Designing a minibinder against a bacterial DUF4440 protein

One valine, on a strand of this bacterial DUF4440 domain-containing protein, lies where two helices of an 88-residue starting binder meet the target. Around it are neighbouring strands, loops and the face of a helix. All structures and changes in binding described here are computed, and none has been confirmed by measurement.

The target, possibly one domain of a longer protein: MTGLADIDDETVIAEVTAAFVGYERALMDYDPVALDEFFWRDERTIRFGVAENLYGHAAIAAYRRTRKSVPGRVLANTRITAIGRDAAVVNTEFAYPGDPRVGRQSQIWARRPEGWRVVAAHVSFREEFER

The starting binder: SHLQEFARLMKSKKDVSFMSQLQIQRQNGLKVDREEVRQLFVRIAKSARAEGYDRKRVREIFKYFLRMLGFSDEEVEELVEEIERAAR

The predicted pose of the binder on its target:
Amino acid sequence: MTGLADIDDETVIAEVTAAFVGYERALMDYDPVALDEFFWRDERTIRFGVAENLYGHAAIAAYRRTRKSVPGRVLANTRITAIGRDAAVVNTEFAYPGDPRVGRQSQIWARRPEGWRVVAAHVSFREEFER
Amino acid sequence: SHLQEFARLMKSKKDVSFMSQLQIQRQNGLKVDREEVRQLFVRIAKSARAEGYDRKRVREIFKYFLRMLGFSDEEVEELVEEIERAAR
Repeated sequence: MTGLADIDDETVIAEVTAAFVGYERALMDYDPVALDEFFWRDERTIRFGVAENLYGHAAIAAYRRTRKSVPGRVLANTRITAIGRDAAVVNTEFAYPGDPRVGRQSQIWARRPEGWRVVAAHVSFREEFER
Repeated sequence: SHLQEFARLMKSKKDVSFMSQLQIQRQNGLKVDREEVRQLFVRIAKSARAEGYDRKRVREIFKYFLRMLGFSDEEVEELVEEIERAAR
């Protein structure tokens, strides 16, 4: 192995694909215990939501307990880039039924002893004014 | 957008989750089962007809998402015809 990270290692892509599918299922079923488990249990874990900045796993878990469900969302153009054997980025577009906005989500995943975990997440919307 | 319109056509969180799984897998180099795709889109087409959606517009949305799932233009035309027949 060189000192430079390989890009898109097939094993990492397959593992992170499975992990992200599991995350999306937990979100759609709104299983807060499972959702908490997908995030790295550390003070450095960050989730920037549409309306909230959550610093640390505890803040993210507390936020999940303020909710009971989420609307179904359809994902499109989900792209996973693996960087080396222990990190990956997941980018996706999404939409909620009846919402005129197009959502975007980025997640940074890291391989940990307990499995793949989200270490950073960012969610935003844009409006399609120019189409 | 096609995404916003497709989201409106889907009435079941189970079908939403399944569609998301298919596109996540396909966009990242994994194969998807043609028959599973066909059956999903037949369910969506039946719901869209029951709701009175414009059939030409639904067809265009379906073509867009079938291409995103990696089907060739020829395969997309074949699938759309199969879906429309099955949804009658």

Each mutant is made from, and compared with, the template, meaning the best design so far. Mutations are always in the binder.

Problem: If S1E/L3F/I24D were the only difference from the template, would predicted binding remain the same?

Solution: No, it would fall sharply, and the template stays. No reliable complex emerges. Binder S1 only grazes target V102, but L3, in helix 1, rests against target V74, A76 and E93 to A95, and I24, in helix 2, against target F20, V21, L75 and T78. A charge on that largely greasy patch is a plausible culprit, though no mutation is isolated.

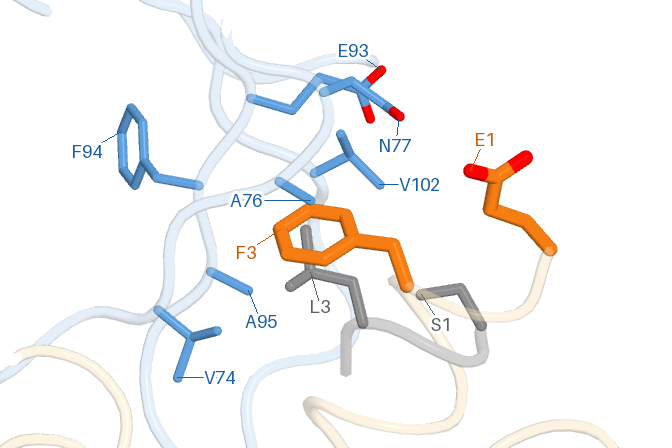
L3F and S1E near target V74, A76, F94 and V102, with old side chains gray, new ones orange and target residues blue. Each close-up shows one of several predicted models, with close polar atoms joined by dashes; the text follows the consensus of the predictions, so the two can differ.

Problem: What is the verdict on K13R: a help, a hindrance, or neither?

Solution: A predicted help, and this mutant becomes the template. Both side chains, in helix 2, hydrogen-bond to the backbone of target M28 and V70, but arginine leans on M28 where lysine leaned on target G72. Binder V16 also gains contact with M28. Arginine's broader hydrogen-bonding tip may suit these backbone carbonyls better.

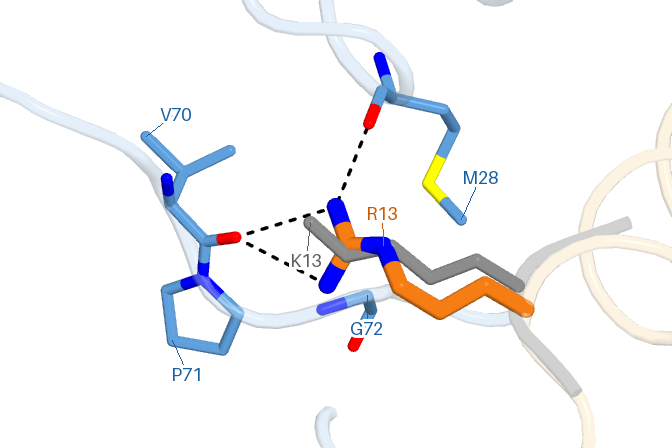
K13R beside target M28, V70, P71 and G72.

Problem: Does Q23L reduce how well the binder holds onto the target?

Solution: Yes, the predicted hold is greatly reduced, so the mutation is dropped. From helix 2, glutamine lies against target L75 and A76 and hydrogen-bonds to the backbone of N77 and T78 and to the T78 side chain. Leucine merely brushes L75, and helix 1 loses contacts too. This stretch of target backbone apparently needs a polar partner.

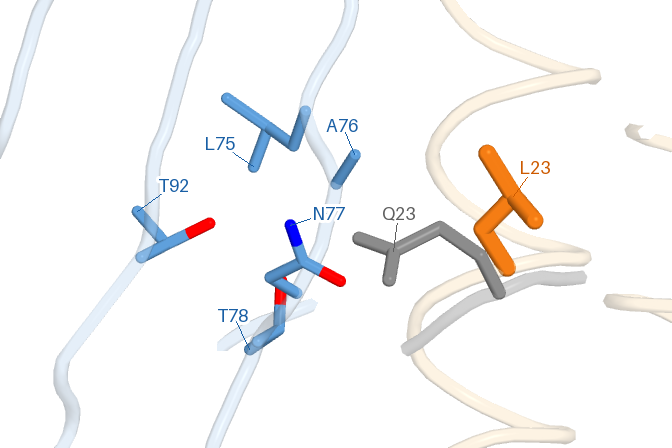
Q23L beside target L75, A76, N77 and T78.

Problem: With R13K/R38K, would predicted binding stay level?

Solution: No, it would decrease, and both arginines stay. Position 38, in helix 3, has no lasting target contact either way. Lysine at 13 keeps the backbone bonds to target M28 and V70, but binder V16 loses M28 and binder Q27 slips off target N77. Undoing K13R is the likelier cause, since that mutation helped on its own.

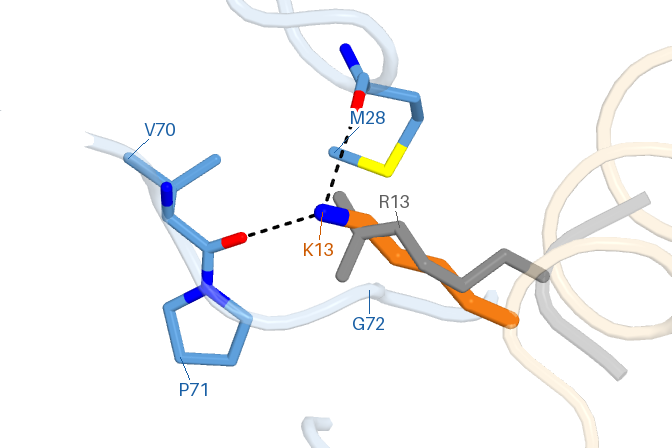
R13K beside target M28, V70, P71 and G72.

Problem: Is L3F/Q4G a help, a hindrance, or neither?

Solution: A hindrance in the prediction, so the template is unchanged. Phenylalanine keeps the contacts of binder L3 and adds target L75 and V102. Glycine, however, gives up the hydrogen bonds of binder Q4 to target E128 and the P100 backbone, along with its packing against P100 and V102. Glycine also tends to destabilize helices, which may outweigh the ring's wider reach, but either mutation could be responsible.

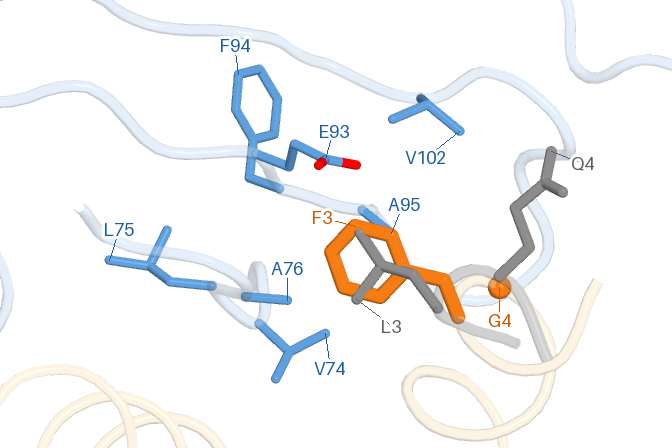
L3F and Q4G near target V74, A76, F94, A95 and V102.

Problem: Does L3I/S20E/I24T loosen the binder's hold?

Solution: Yes, the predicted hold is far weaker, and nothing is kept. The model finds no dependable placement for the binder. In the template, S20 of helix 2 hydrogen-bonds to the backbone of target L75, where a larger, charged glutamate may fit poorly. Isoleucine changes the shape offered to the target's strands, and threonine offers less hydrocarbon to target F20 and V21. The effects cannot be separated.

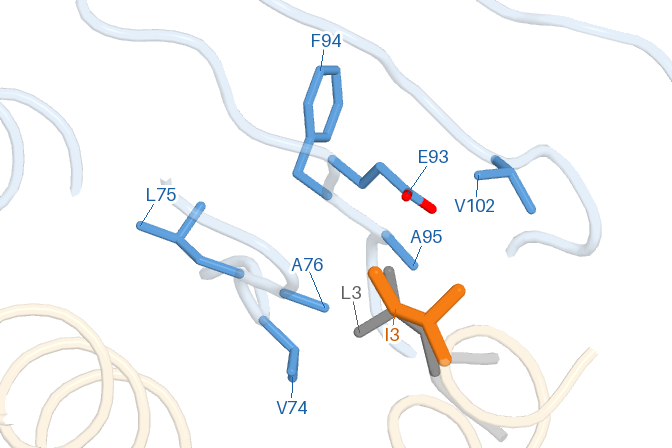
L3I among target V74, A76, E93, F94 and A95.

Problem: If the template carried V16F/S17A, would predicted binding be unchanged?

Solution: No, it would increase, and this is the new template. In helix 2, valine touches target M28 and V74, while phenylalanine also covers G72, R73 and P97. Alanine at 17 settles against target M28, where serine had no lasting contact. Both plausibly bury more nonpolar surface, so neither gets sole credit.

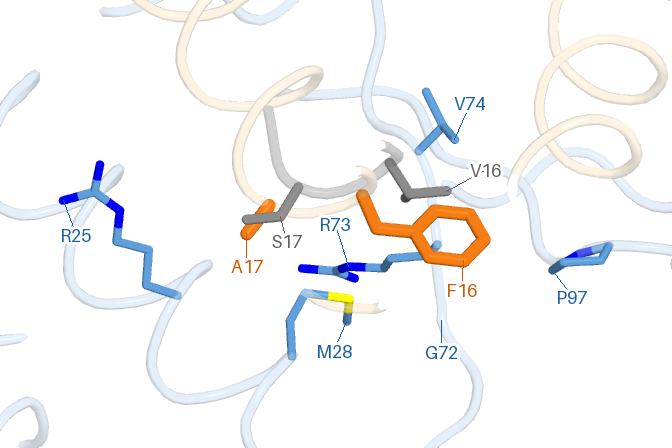
V16F and S17A with target M28, G72, R73, V74 and P97.

Problem: How does S1N/Q4V/R8N rate: help, hindrance, or neither?

Solution: A predicted help, and all three mutations are carried forward. Position 1 remains peripheral. Valine at 4 loses glutamine's hydrogen bonds but still rests on target P100. Asparagine at 8 hydrogen-bonds to the backbone of target G98, which arginine only skimmed, and binder M10 and M19 reach target V74. Shorter side chains may let helix 1 sit better against this target loop.

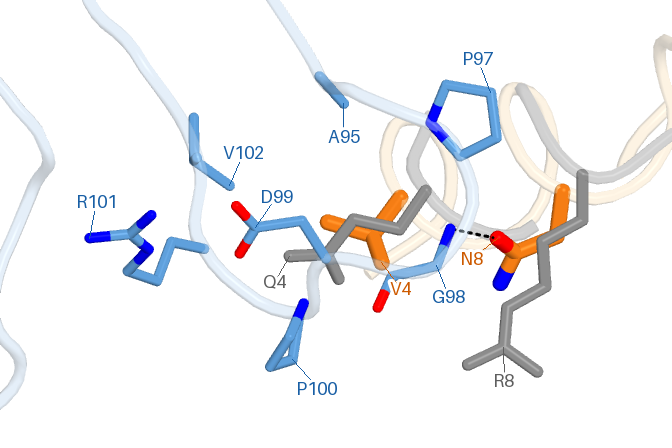
Q4V and R8N along the target loop from P97 to V102.

Problem: Does N8S/F16Y/Q23R weaken the hold on the target?

Solution: Yes, the predicted hold drops steeply, and the template stands. With no trustworthy complex, only the old contacts offer clues. Serine may be too short to reach target G98, tyrosine adds a hydroxyl to a well-packed ring, and arginine replaces the glutamine bonded to target L75, N77 and T78. The earlier Q23L result makes position 23 a leading suspect.

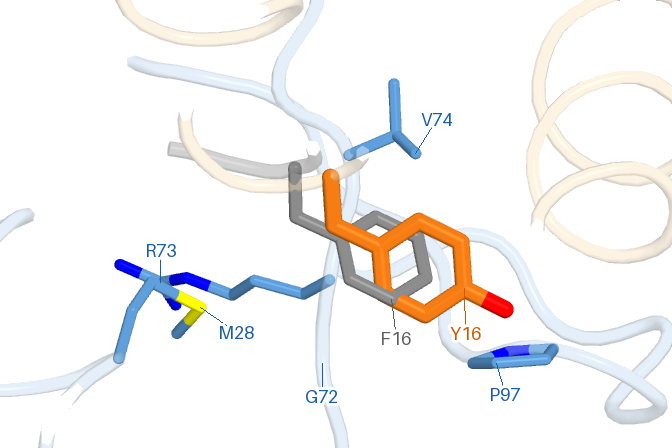
F16Y near target M28, G72, R73, V74 and P97.

Problem: If Q27E were the only change, would predicted binding remain the same?

Solution: No, it would decrease, so glutamine stays. Binder Q27, in helix 2, hydrogen-bonds to target R79. Glutamate might be expected to pair with that arginine, but instead turns to the backbone of target N77 and T78, while binder S20 loses its bond to target L75. Pulling a charge partly out of water may cost more than the new bonds repay.

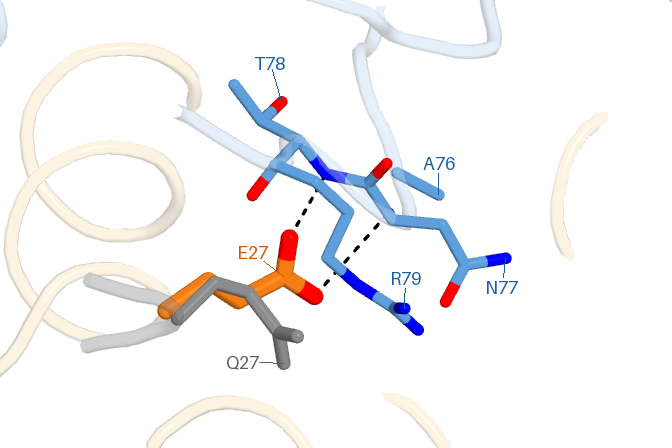
Q27E beside target N77, T78 and R79.

Problem: Is S20N a help, a hindrance, or neither?

Solution: Neither, really, in the prediction, and it is not adopted here. Asparagine keeps serine's bond to the target L75 backbone and adds bonds to target E24 and the R73 backbone. Meanwhile, binder M10 and M19 leave target V74, and binder Q23 loses its bond to L75. Gains and losses may cancel.

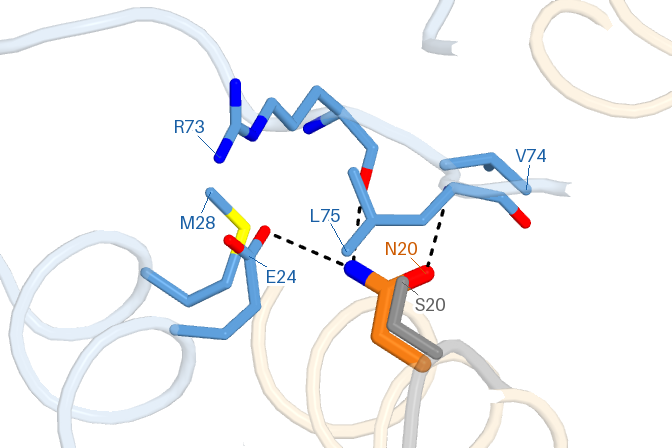
S20N beside target E24, R73, V74 and L75.

Problem: Does F16D/F65M reduce the binder's hold?

Solution: Yes, the predicted hold is much reduced, and both phenylalanines stay. Aspartate at 16 touches only target R73, abandoning M28, G72, V74 and P97. Position 65, in helix 4, makes only glancing contact before and after. Trading a broad ring for a short, charged side chain probably explains the loss, though F65M could also disturb the binder's fold.

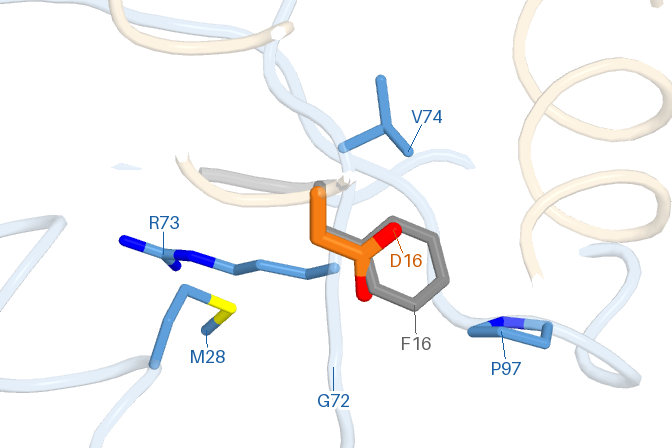
F16D near target M28, G72, R73, V74 and P97.

Problem: Would N8Y/M10A/I24A leave predicted binding as it is?

Solution: No, it would decrease, and the mutant is set aside. Tyrosine touches target G98 but lacks asparagine's hydrogen bond. Alanine at 10, in a binder loop, no longer reaches target V74. Alanine at 24 retains target T78 but loses F20, V21 and L75, presumably leaving that hydrophobic patch underfilled. Each mutation removes something, so the blame may be shared.

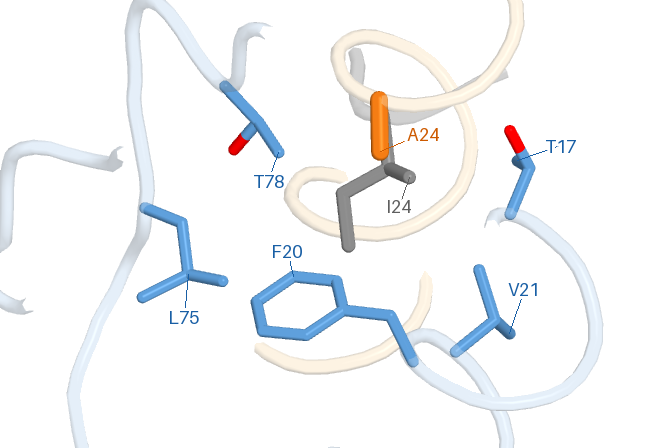
I24A facing target F20, V21, L75 and T78.

Problem: What is the verdict on R13K/F16R/Q27E for binding?

Solution: Predicted to be neither help nor hindrance, so the template is retained. Lysine preserves the bonds to target M28 and V70, and glutamate forms a salt bridge with target R79. Arginine at 16 loses target M28 but lies along R73, V74 and P97 and hydrogen-bonds to the backbone of P71 and G72. Its long chain may substitute for the ring as aspartate could not, although opposing effects could be hidden here.

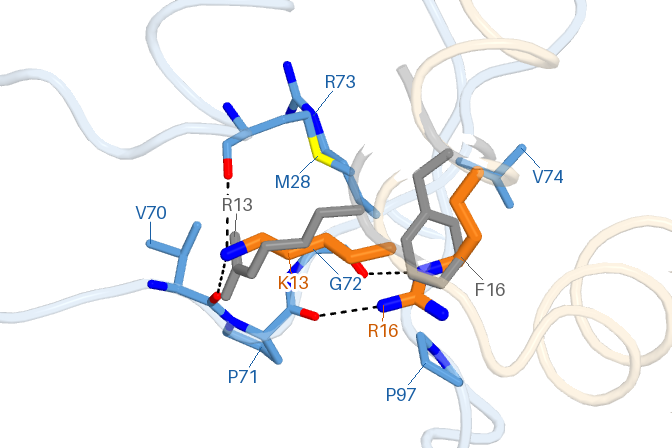
F16R and R13K with target M28, V70, P71, G72, V74 and P97.

Problem: Does F6M/S20N/R88S lessen the hold on the target?

Solution: No, the predicted hold becomes firmer, and this mutant takes over as template. Methionine at 6, in helix 1, touches target V74 as phenylalanine did. Asparagine at 20 adds a bond to the target R73 backbone, and position 88 stays clear of the target. Binder A7 and F65 replace M10 and M19 against V74, and binder M68 gains target N77. S20N alone was neutral, so the benefit seems to need its companions, perhaps through repacking around a flexible methionine.

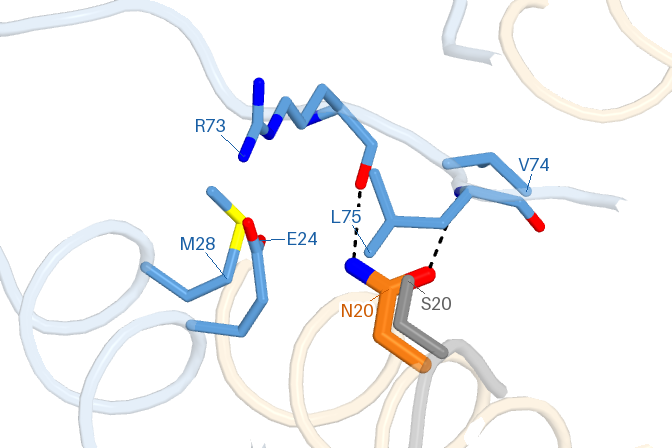
S20N with target E24, R73, V74 and L75.

Problem: If Q27E were the only difference from this new template, would predicted binding remain the same?

Solution: No, it would decrease, and glutamine is kept. Here binder Q27 only skims target N77, T78 and R79. Glutamate makes a salt bridge with R79, while binder M68 loses N77. An ion pair at the interface's edge may not repay the cost of shedding water, but the contacts do not settle the matter.

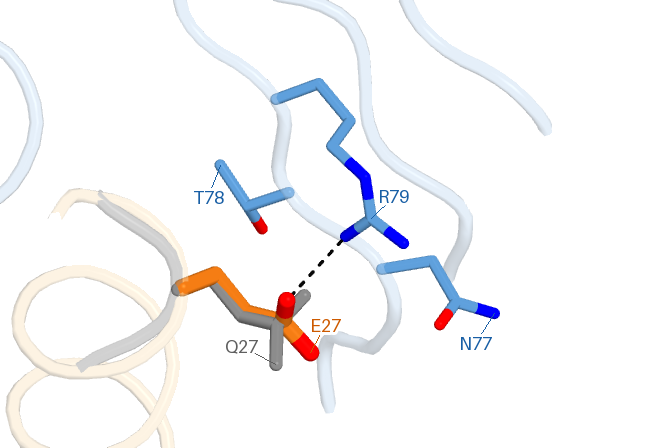
Q27E near target N77, T78 and R79.

Problem: Is Q21E/Q27E/S47A a help, a hindrance, or neither?

Solution: A predicted hindrance, and none of it is kept. In helix 2, glutamate at 21 still touches target V21 and turns a hydrogen bond with target R25 into a salt bridge. Glutamate at 27 makes only faint contact, and position 47, in helix 3, has none that lasts. Binder N28 loses its bond to target T78, and binder M68 again loses N77. Q27E hurts by itself, so Q21E need not be at fault.

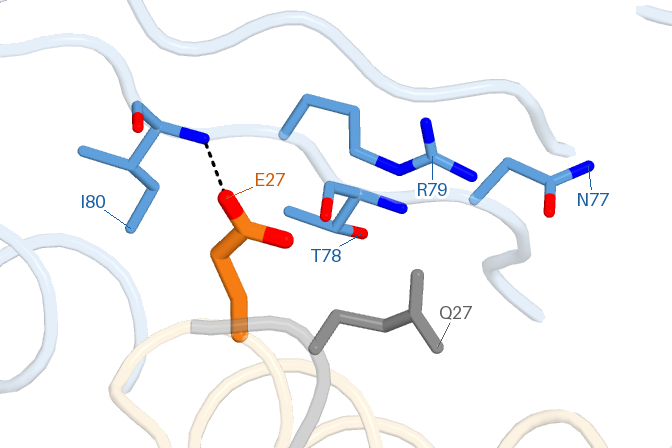
Q27E near target N77, T78, R79 and I80.

Problem: Does M10V reduce how well the binder holds on?

Solution: No, the predicted hold is about the same, and methionine stays. Either side chain just grazes target V74, while binder A7 shifts from target P97 to Y96. This loop position seems to contribute little in the present template.

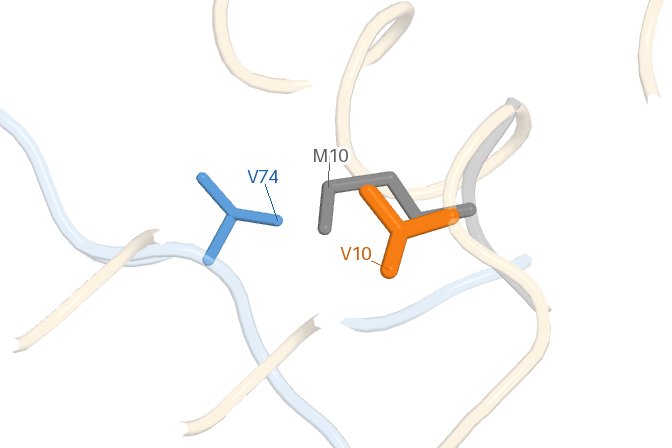
M10V near target V74.

The best design overall is the template established by F6M/S20N/R88S, which also carries S1N, Q4V, R8N, K13R, V16F and S17A. Its modelled interface is confident, and it is predicted to bind far better than the starting binder.

Its sequence: NHLVEMANLMKSRKDFAFMNQLQIQRQNGLKVDREEVRQLFVRIAKSARAEGYDRKRVREIFKYFLRMLGFSDEEVEELVEEIERAAS

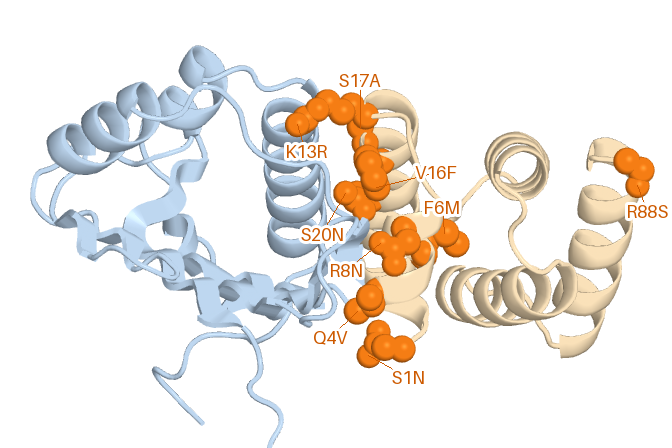
The whole final complex, with the target pale blue, the binder pale orange and side chains that differ from the start as orange spheres.

The predictions favor a binder that covers the target's nonpolar surface and hydrogen-bonds to its exposed backbone. Target V74 is surrounded by binder L3, M6, A7, F16 and F65. Position 16 appears to need a large side chain that reaches target P97, and position 24 a substantial hydrophobic one, such as isoleucine, for target F20, V21 and L75. Binder V4 against target P100 and A17 against target M28 suit the site, though each arrives with other mutations.

Among polar residues, the clearest predicted preferences are glutamine at 23, for target N77 and T78, and arginine at 13, for the backbone of target M28 and V70. Binder N8 bonds to target G98, and position 20 accepts serine or asparagine for target L75. Binder Q21 and N28 add bonds to target R25 and to T78 and I80, respectively.

The predictions argue against leucine at 23 and glutamate at 27, even when the latter forms a salt bridge. Less certainly, since the evidence comes from combined mutations, they disfavor glycine at 4, aspartate at 16, glutamate at 20, and small or polar residues at 24.